Fitting a helical minibinder to a HicB-like antitoxin

How does a small helical protein grip a surface where greasy side chains, charged groups and backbone carbonyls lie side by side? Covering the first can pay, but burying the others without a partner has a cost. That is the problem posed by this site, made of helices, strands and a loop, on a HicB-like antitoxin domain-containing protein from the Patescibacteria group.

Target sequence: MNKKKILNYLIIIEPDERTGTDEPCFSVYCPILGLADSGDTIEEAMANMTELIKFHLESLSKEGEPIPIEKPEKGIIGTLQVPLPKLAKLIPA

Starting binder, 90 residues: MSLLERLRRRVREEVEEQREEAREEGEPEDVIDFIIRVALPFLALILKYFEKYKDDPEVQKMMDRQLDSRRRFIRWMRRVNRRERERERE

Here is the predicted structure of the unmutated complex.
């Protein structure tokens, strides 16, 4: 029996530079939840955002707040739909 | 002053800084207000729970990244909105 619910959130990843040092990084955004994170690689950025989303959803749940849900047909102009990968390996930069 | 209170103050300062930059660049006020409203409410909830988990090293690393990442998020949304306004003029 599969009782685990999987929520899908659109994320957007772009190359960026860290504040103050100009070191290369990747910024990742989840617009519907208002979250942002980063990583040294795309894989790290995605992993960090996944943990941030999980933490945020847990917080919303504990407060009794509604959890926003992406609808696949609701497009956001200028964004990419990136499914949560089944493997740890991400697209090479 | 508690860690949570310092973080809340820093978030407010960042919001005001971004709003002022947008004003100086002539961005529409209602657009900036919307962007800030998207970026702030969920962070306030996260900050509330940060104190509860402050001794968890993974939560600490998560929070260390948030100030910088939030600055980038607001800038990214402003850039996207500017491109949308330019596209509508064609």

Every structure and outcome here is a computer prediction, and none comes from an experiment. The binder meets the target with its second and third helices. All changes are in the binder, and each variant is built on and compared with the reference, the best design so far.

Q: How do Tyr49Asn, Phe73Thr and Glu84Arg fare together?

A: The variant is predicted to bind worse. In the reference, Tyr49 lies against target Ser59, Lys62 and Glu63, Phe73 covers target Pro31 and Gly34, and Glu84 has no steady partner. The variant cannot be placed reliably, so losing the rings is only a plausible cause.

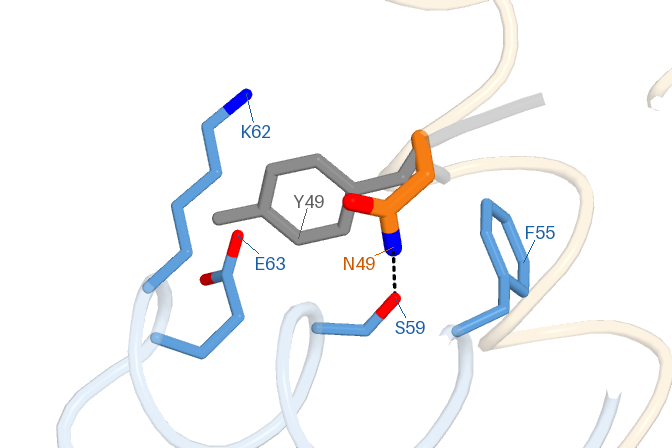
Tyr49Asn near target Phe55, Ser59, Lys62 and Glu63, with the old side chain gray, the new one orange and target residues blue. The close-ups each come from a single predicted structure, whose polar contacts are dashed; the description keeps to bonds found in a majority of the models.

Q: What does Pro41Arg do in helix 2?

A: It ranks higher and becomes the reference. Proline has no steady target contact, and arginine only grazes target Ile32. Binder Phe50 gains target Phe55, while other contacts fade. The contacts explain little; perhaps the helix benefits from shedding proline, which lacks a backbone NH.

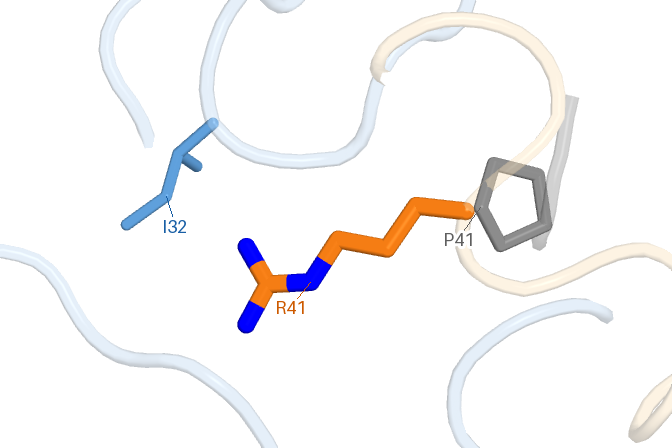
Pro41Arg beside target Ile32.

Q: And Phe73Arg, in helix 3?

A: This comes out far behind in the prediction. Phenylalanine rests on target Pro31, Gly34 and Leu35, whereas arginine leaves the binding arrangement uncertain. A flexible, charged chain probably suits this nonpolar patch poorly.

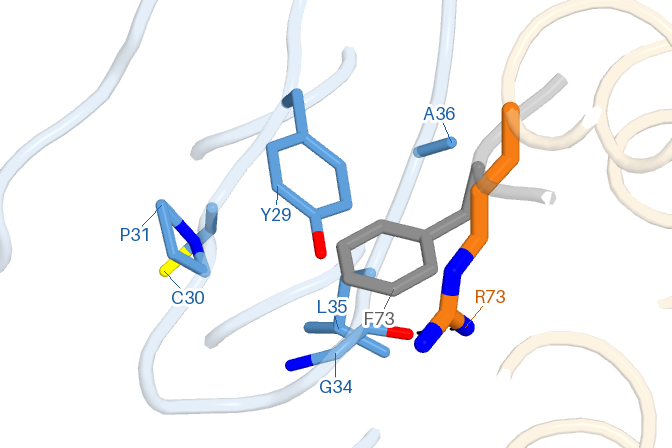
Phe73Arg with target Pro31, Gly34 and Leu35.

Q: What follows from Ile46Val, Lys48Arg and Gln66Val?

A: The variant is predicted to bind far better and is the new reference. Val46 touches target His56 more lightly than isoleucine does. Arg48 turns a glancing contact with target Glu63 into a salt bridge. Where Gln66 skims target Leu52, Val66 settles against target Phe55. Charge pairing and nonpolar cover may both help, but their shares cannot be separated.

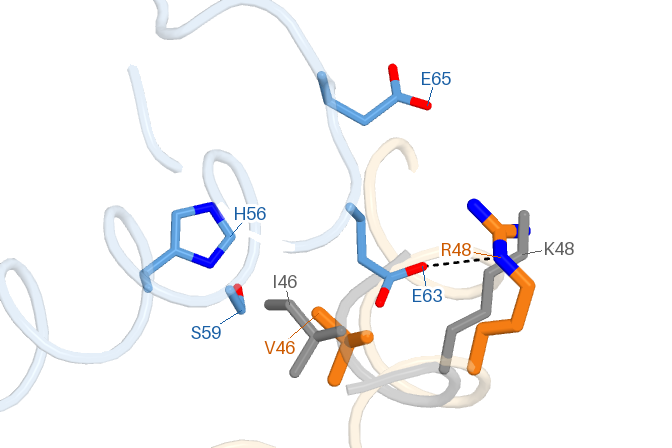
Lys48Arg and Ile46Val near target His56, Ser59, Glu63 and Glu65.

Q: What about Arg41Leu, Phe42Gly and Arg48Ile?

A: They rank far lower, with no dependable placement. In the reference, Arg41 hydrogen-bonds to the backbone of target Ile32, Phe42 nestles among target Leu33, His56, Leu60 and Pro68, and Arg48 pairs with target Glu63. Glycine would leave a gap and could loosen the helix, though any of the changes may contribute.

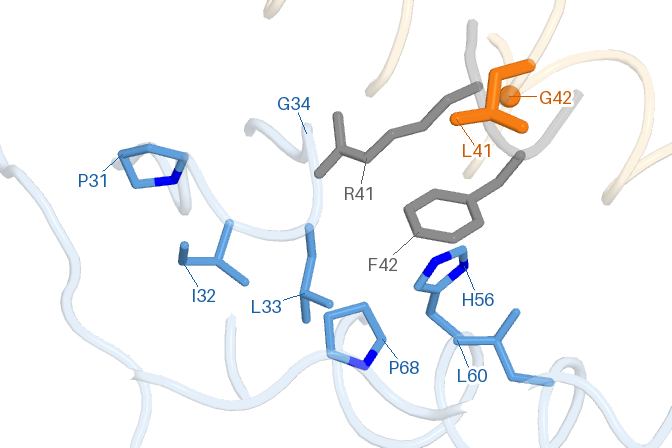
Phe42Gly and Arg41Leu near target Ile32, Leu33, His56, Leu60 and Pro68.

Q: Suppose we make Arg41Tyr and Phe42Ile?

A: The pair is inferior by the score. Tyr41 trades the backbone bond at target Ile32 for a hydrogen bond to target Glu65. Ile42 only brushes target Leu33 and His56, suggesting that it lacks the ring's reach.

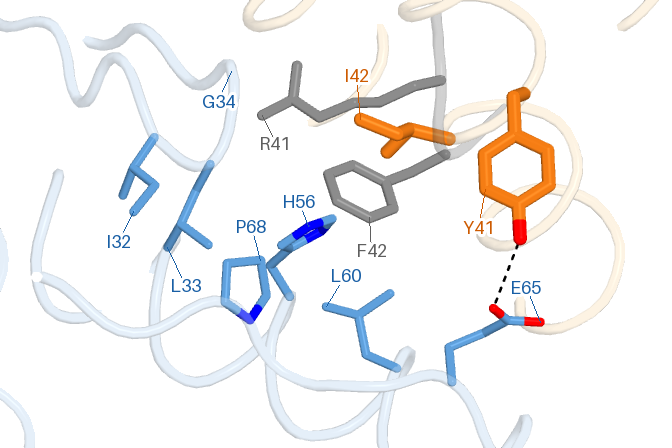
Phe42Ile and Arg41Tyr near target Ile32, Leu33, His56 and Glu65.

Q: How does Leu45Thr compare?

A: It comes out ahead in the prediction and is carried forward. Threonine gives up leucine's contact with target Ser59, keeps target Leu60, Glu63 and Glu65, and adds a hydrogen bond to Glu65. Its methyl and hydroxyl seem suited to this border between greasy and acidic surface.

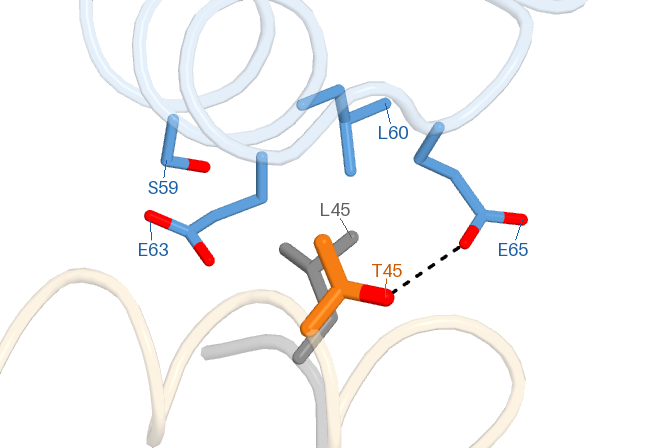
Leu45Thr with target Ser59, Leu60, Glu63 and Glu65.

Q: What happens with Tyr49Ile and Trp76Phe?

A: Predicted binding is far worse. Ile49 keeps target Ser59, Lys62 and Glu63 but loses Phe55. Trp76 spans target Ile12, Tyr29 and Pro31 and hydrogen-bonds to Glu14, while Phe76 retains only Tyr29. Both replacements cover less, and either could be responsible.

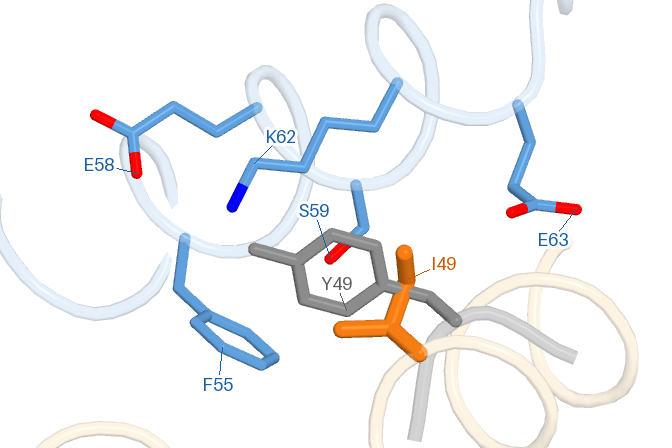
Tyr49Ile with target Phe55, Ser59, Lys62 and Glu63.

Q: And Trp76His on its own?

A: It ranks lower. Histidine, like phenylalanine, holds only target Tyr29. Aromatic character alone is apparently not enough, and the breadth of the indole likely matters.

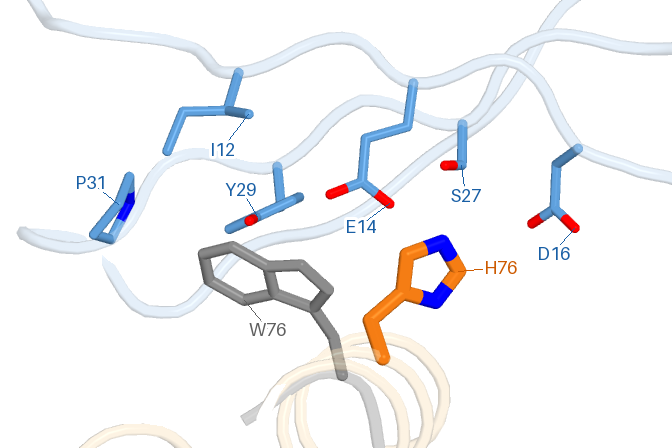
Trp76His with target Ile12, Glu14, Tyr29 and Pro31.

Q: Where do Phe42Val, Val46Gln and Met62Asn leave us?

A: Behind the reference in the prediction. Val42 keeps target Leu60 but loses His56, Glu65 and Pro68. Gln46 turns a faint touch on target His56 into a hydrogen bond, and Asn62 keeps target Phe55 but loses Leu52. The new bond may not repay the lost packing.

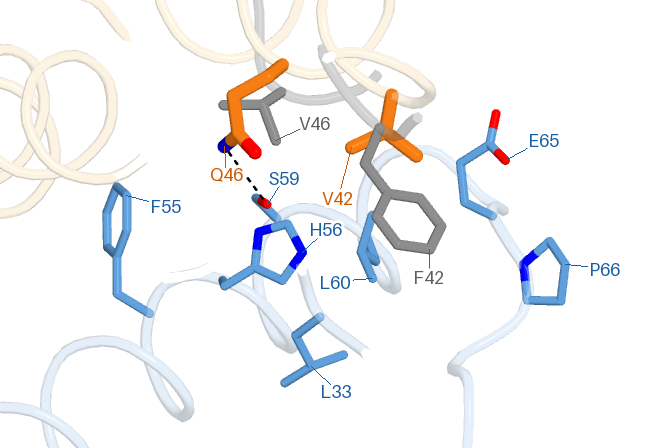
Phe42Val and Val46Gln near target His56, Ser59, Leu60 and Glu65.

Q: What comes of Val38Phe, Arg70Met and Phe73Glu?

A: The variant is far inferior by the score. Val38 and Arg70 touch the target only lightly, and their replacements find no steady partner. Glu73 keeps target Gly34 but loses Pro31 and Leu35. A charge on that patch is again the suspect, although it is not isolated here.

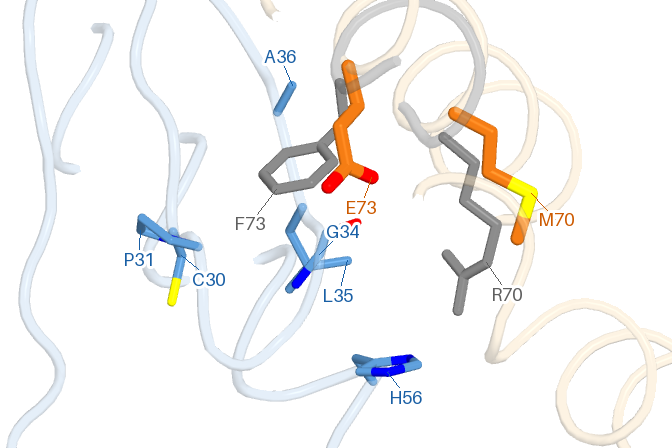
Phe73Glu and Arg70Met near target Pro31, Gly34, Leu35 and His56.

Q: How about Phe50Met with Arg70Lys?

A: This variant is predicted to bind better and takes over as the reference. Met50 preserves the contact with target Phe55. Where arginine merely skims the surface, Lys70 hydrogen-bonds to the backbone of target Leu33 and Gly34, whose carbonyls are natural partners for an ammonium group. Binder Val46 also closes on target Phe55, His56 and Ser59. Neither change can claim the gain alone.

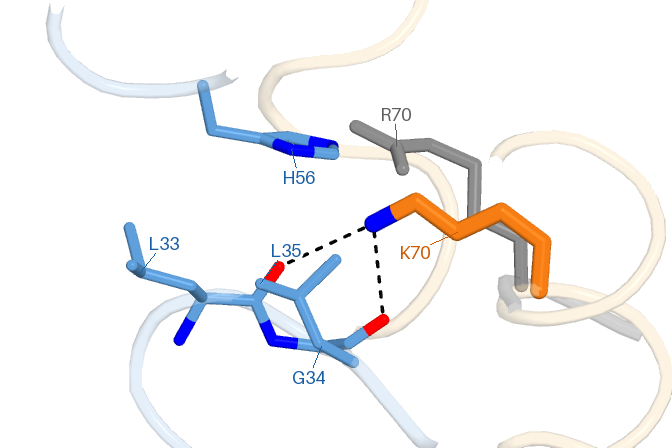
Arg70Lys with target Leu33, Gly34, Leu35 and His56.

Q: What is the effect of Arg41Tyr, Thr45Asn and Arg72Leu?

A: The variant ranks lower. Neither residue at binder position 41 has a steady partner. Asn45 keeps only target Glu63, losing Leu60 and the bond to Glu65. Leu72 lies against target Ala36 and Asp37 but cannot reproduce arginine's salt bridge to Asp37 or hydrogen bond to Ser38. Either set of losses could explain the decline.

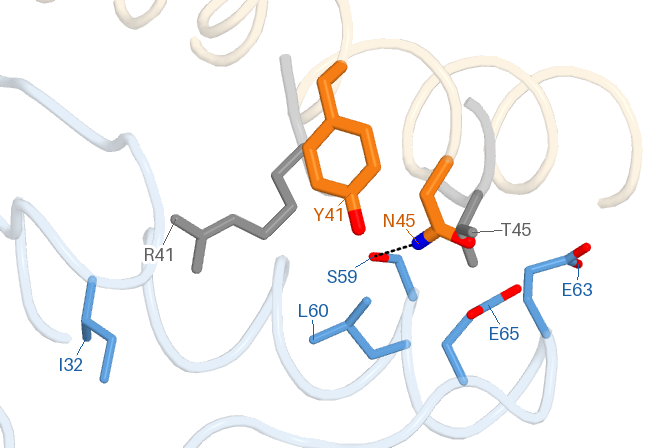
Thr45Asn and Arg41Tyr near target Ile32, Leu60, Glu63 and Glu65.

Q: What does Met62Thr do?

A: It is predicted to bind worse. Methionine reaches target Glu51 and Phe55, threonine only Phe55, and binder Val46 loses Phe55 too. As asparagine also hints, a short polar residue probably underfills this space.

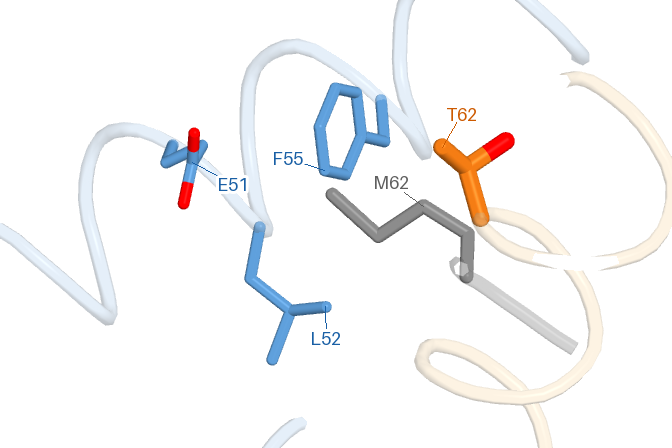
Met62Thr with target Glu51, Leu52 and Phe55.

Q: And Arg48Glu with Arg79Ala?

A: The prediction is about level, so the reference stays. Glu48 replaces a salt bridge to target Glu63 with a nearby like charge, and Ala79 drops a hydrogen bond to target Tyr29. The contacts do not explain this tolerance; surrounding water may soften both effects.

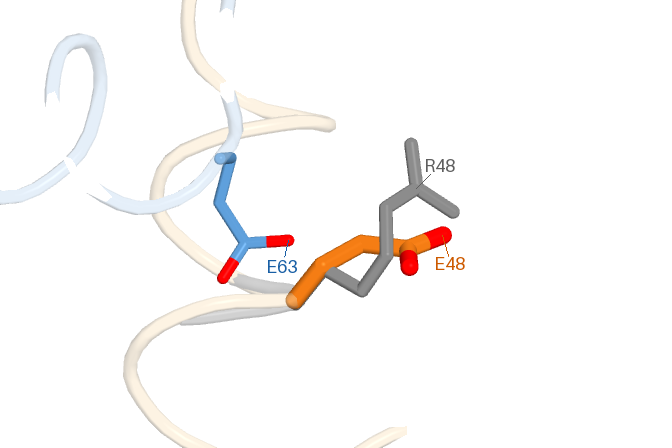
Arg48Glu beside target Glu63.

Q: How do Thr45Leu and Phe73Met perform?

A: They fall far behind in the prediction. Leu45 touches only target Glu65, without the hydrogen bond. Met73 keeps target Gly34 and Leu35 but trades Pro31 for Tyr29. Leucine has already ranked below threonine, so methionine's share of the drop is uncertain.

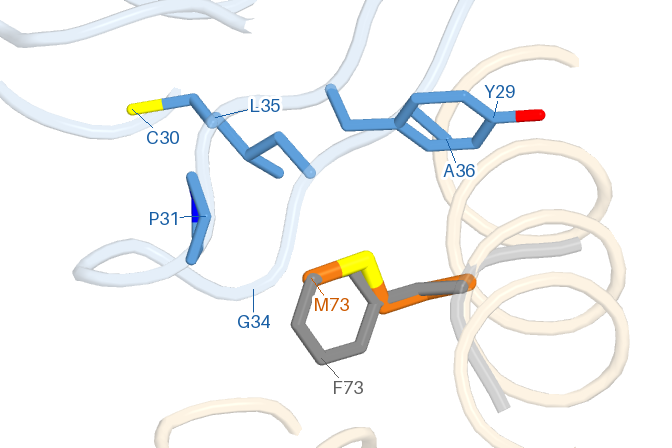
Phe73Met with target Tyr29, Pro31, Gly34 and Leu35.

Q: What about Tyr49Leu alone?

A: It ranks far lower. Tyrosine stretches across target Phe55, Glu58, Ser59, Lys62 and Glu63, while leucine reaches just Ser59 and Glu63. Together with the asparagine and isoleucine variants, this suggests that the target helix favors a long, flat side chain here.

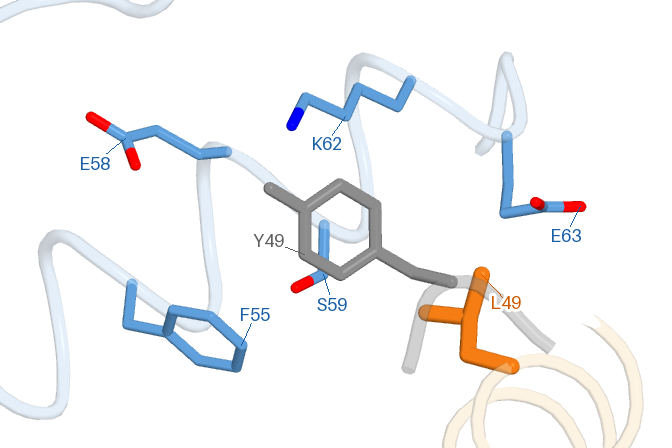
Tyr49Leu with target Phe55, Glu58, Ser59, Lys62 and Glu63.

Q: Where do Val59Glu and Phe73Tyr land?

A: The variant is predicted to bind far worse. Glu59 exchanges valine's contact with target Phe55 for a salt bridge to target Lys62. Tyr73 keeps phenylalanine's partners and adds target Tyr29, but binder Phe42 slips off target Leu60, Glu65 and Pro68. Either the charge or the hydroxyl might be shifting the binder.

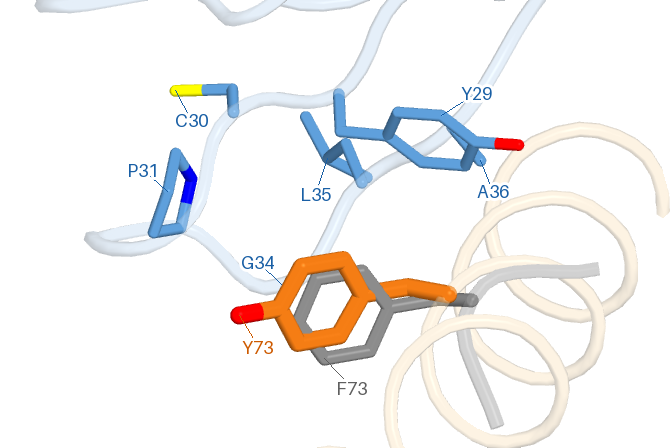
Phe73Tyr with target Tyr29, Pro31, Gly34 and Leu35.

Q: What does Phe42Met do?

A: By the score, it is far inferior. Phenylalanine contacts target Leu33, Leu60, Glu65 and Pro68, whereas methionine meets only Gly34, and binder Thr45 loses its bond to target Glu65. As with the other replacements here, the missing ring probably unseats helix 2.

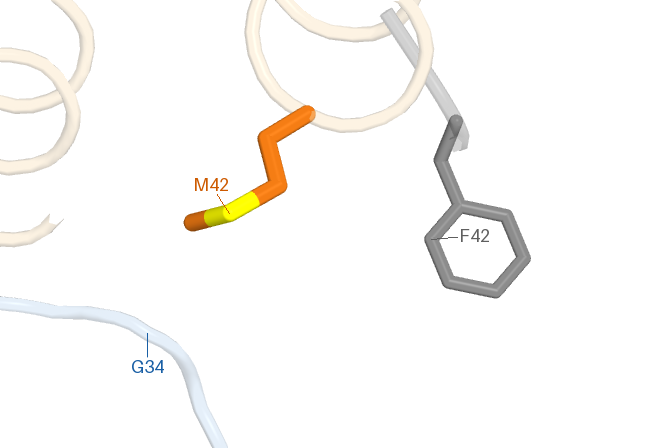
Phe42Met near target Gly34, with the old binder overlaid on the new pose.

The best design overall carries Pro41Arg, Leu45Thr, Ile46Val, Lys48Arg, Phe50Met, Gln66Val and Arg70Lys. It ranks far higher than the start, and its interface is predicted with confidence.

Final binder: MSLLERLRRRVREEVEEQREEAREEGEPEDVIDFIIRVALRFLATVLRYMEKYKDDPEVQKMMDRVLDSKRRFIRWMRRVNRRERERERE

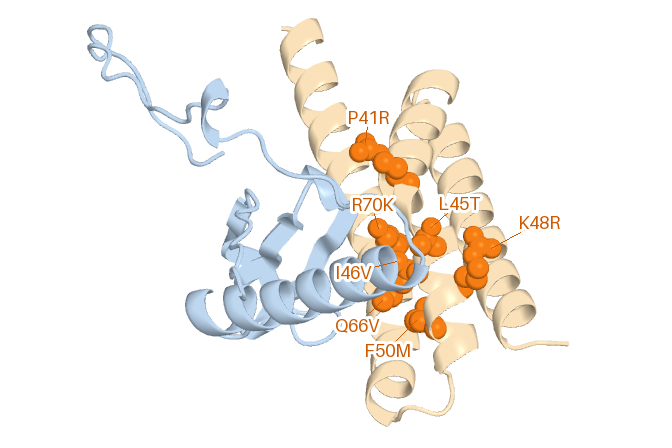
The final complex, with the target pale blue, the binder pale orange and side chains that differ from the start as orange spheres.

So what does this target want? The predictions favor large aromatics on the binder: Phe42 between target Leu33, Leu60 and Pro68; Tyr49 along the target helix; Phe73 over target Pro31, Gly34 and Leu35; and Trp76 against target Ile12 and Tyr29. They also favor nonpolar cover for target Phe55, supplied by binder Val46, Met50, Val59, Met62 and Val66, though of these only Met62 is probed alone.

Among the binder's polar residues, Thr45 is favored beside target Glu65, and arginine over proline at position 41. Lys70 at the target backbone and Arg72 at target Asp37 look useful but are changed only in combinations, while Arg48 and Arg79 appear dispensable. The predictions argue against shrinking the aromatics or swapping them for aliphatic chains, putting a charge at binder position 73, shortening Met62, and giving up packing for a new polar contact.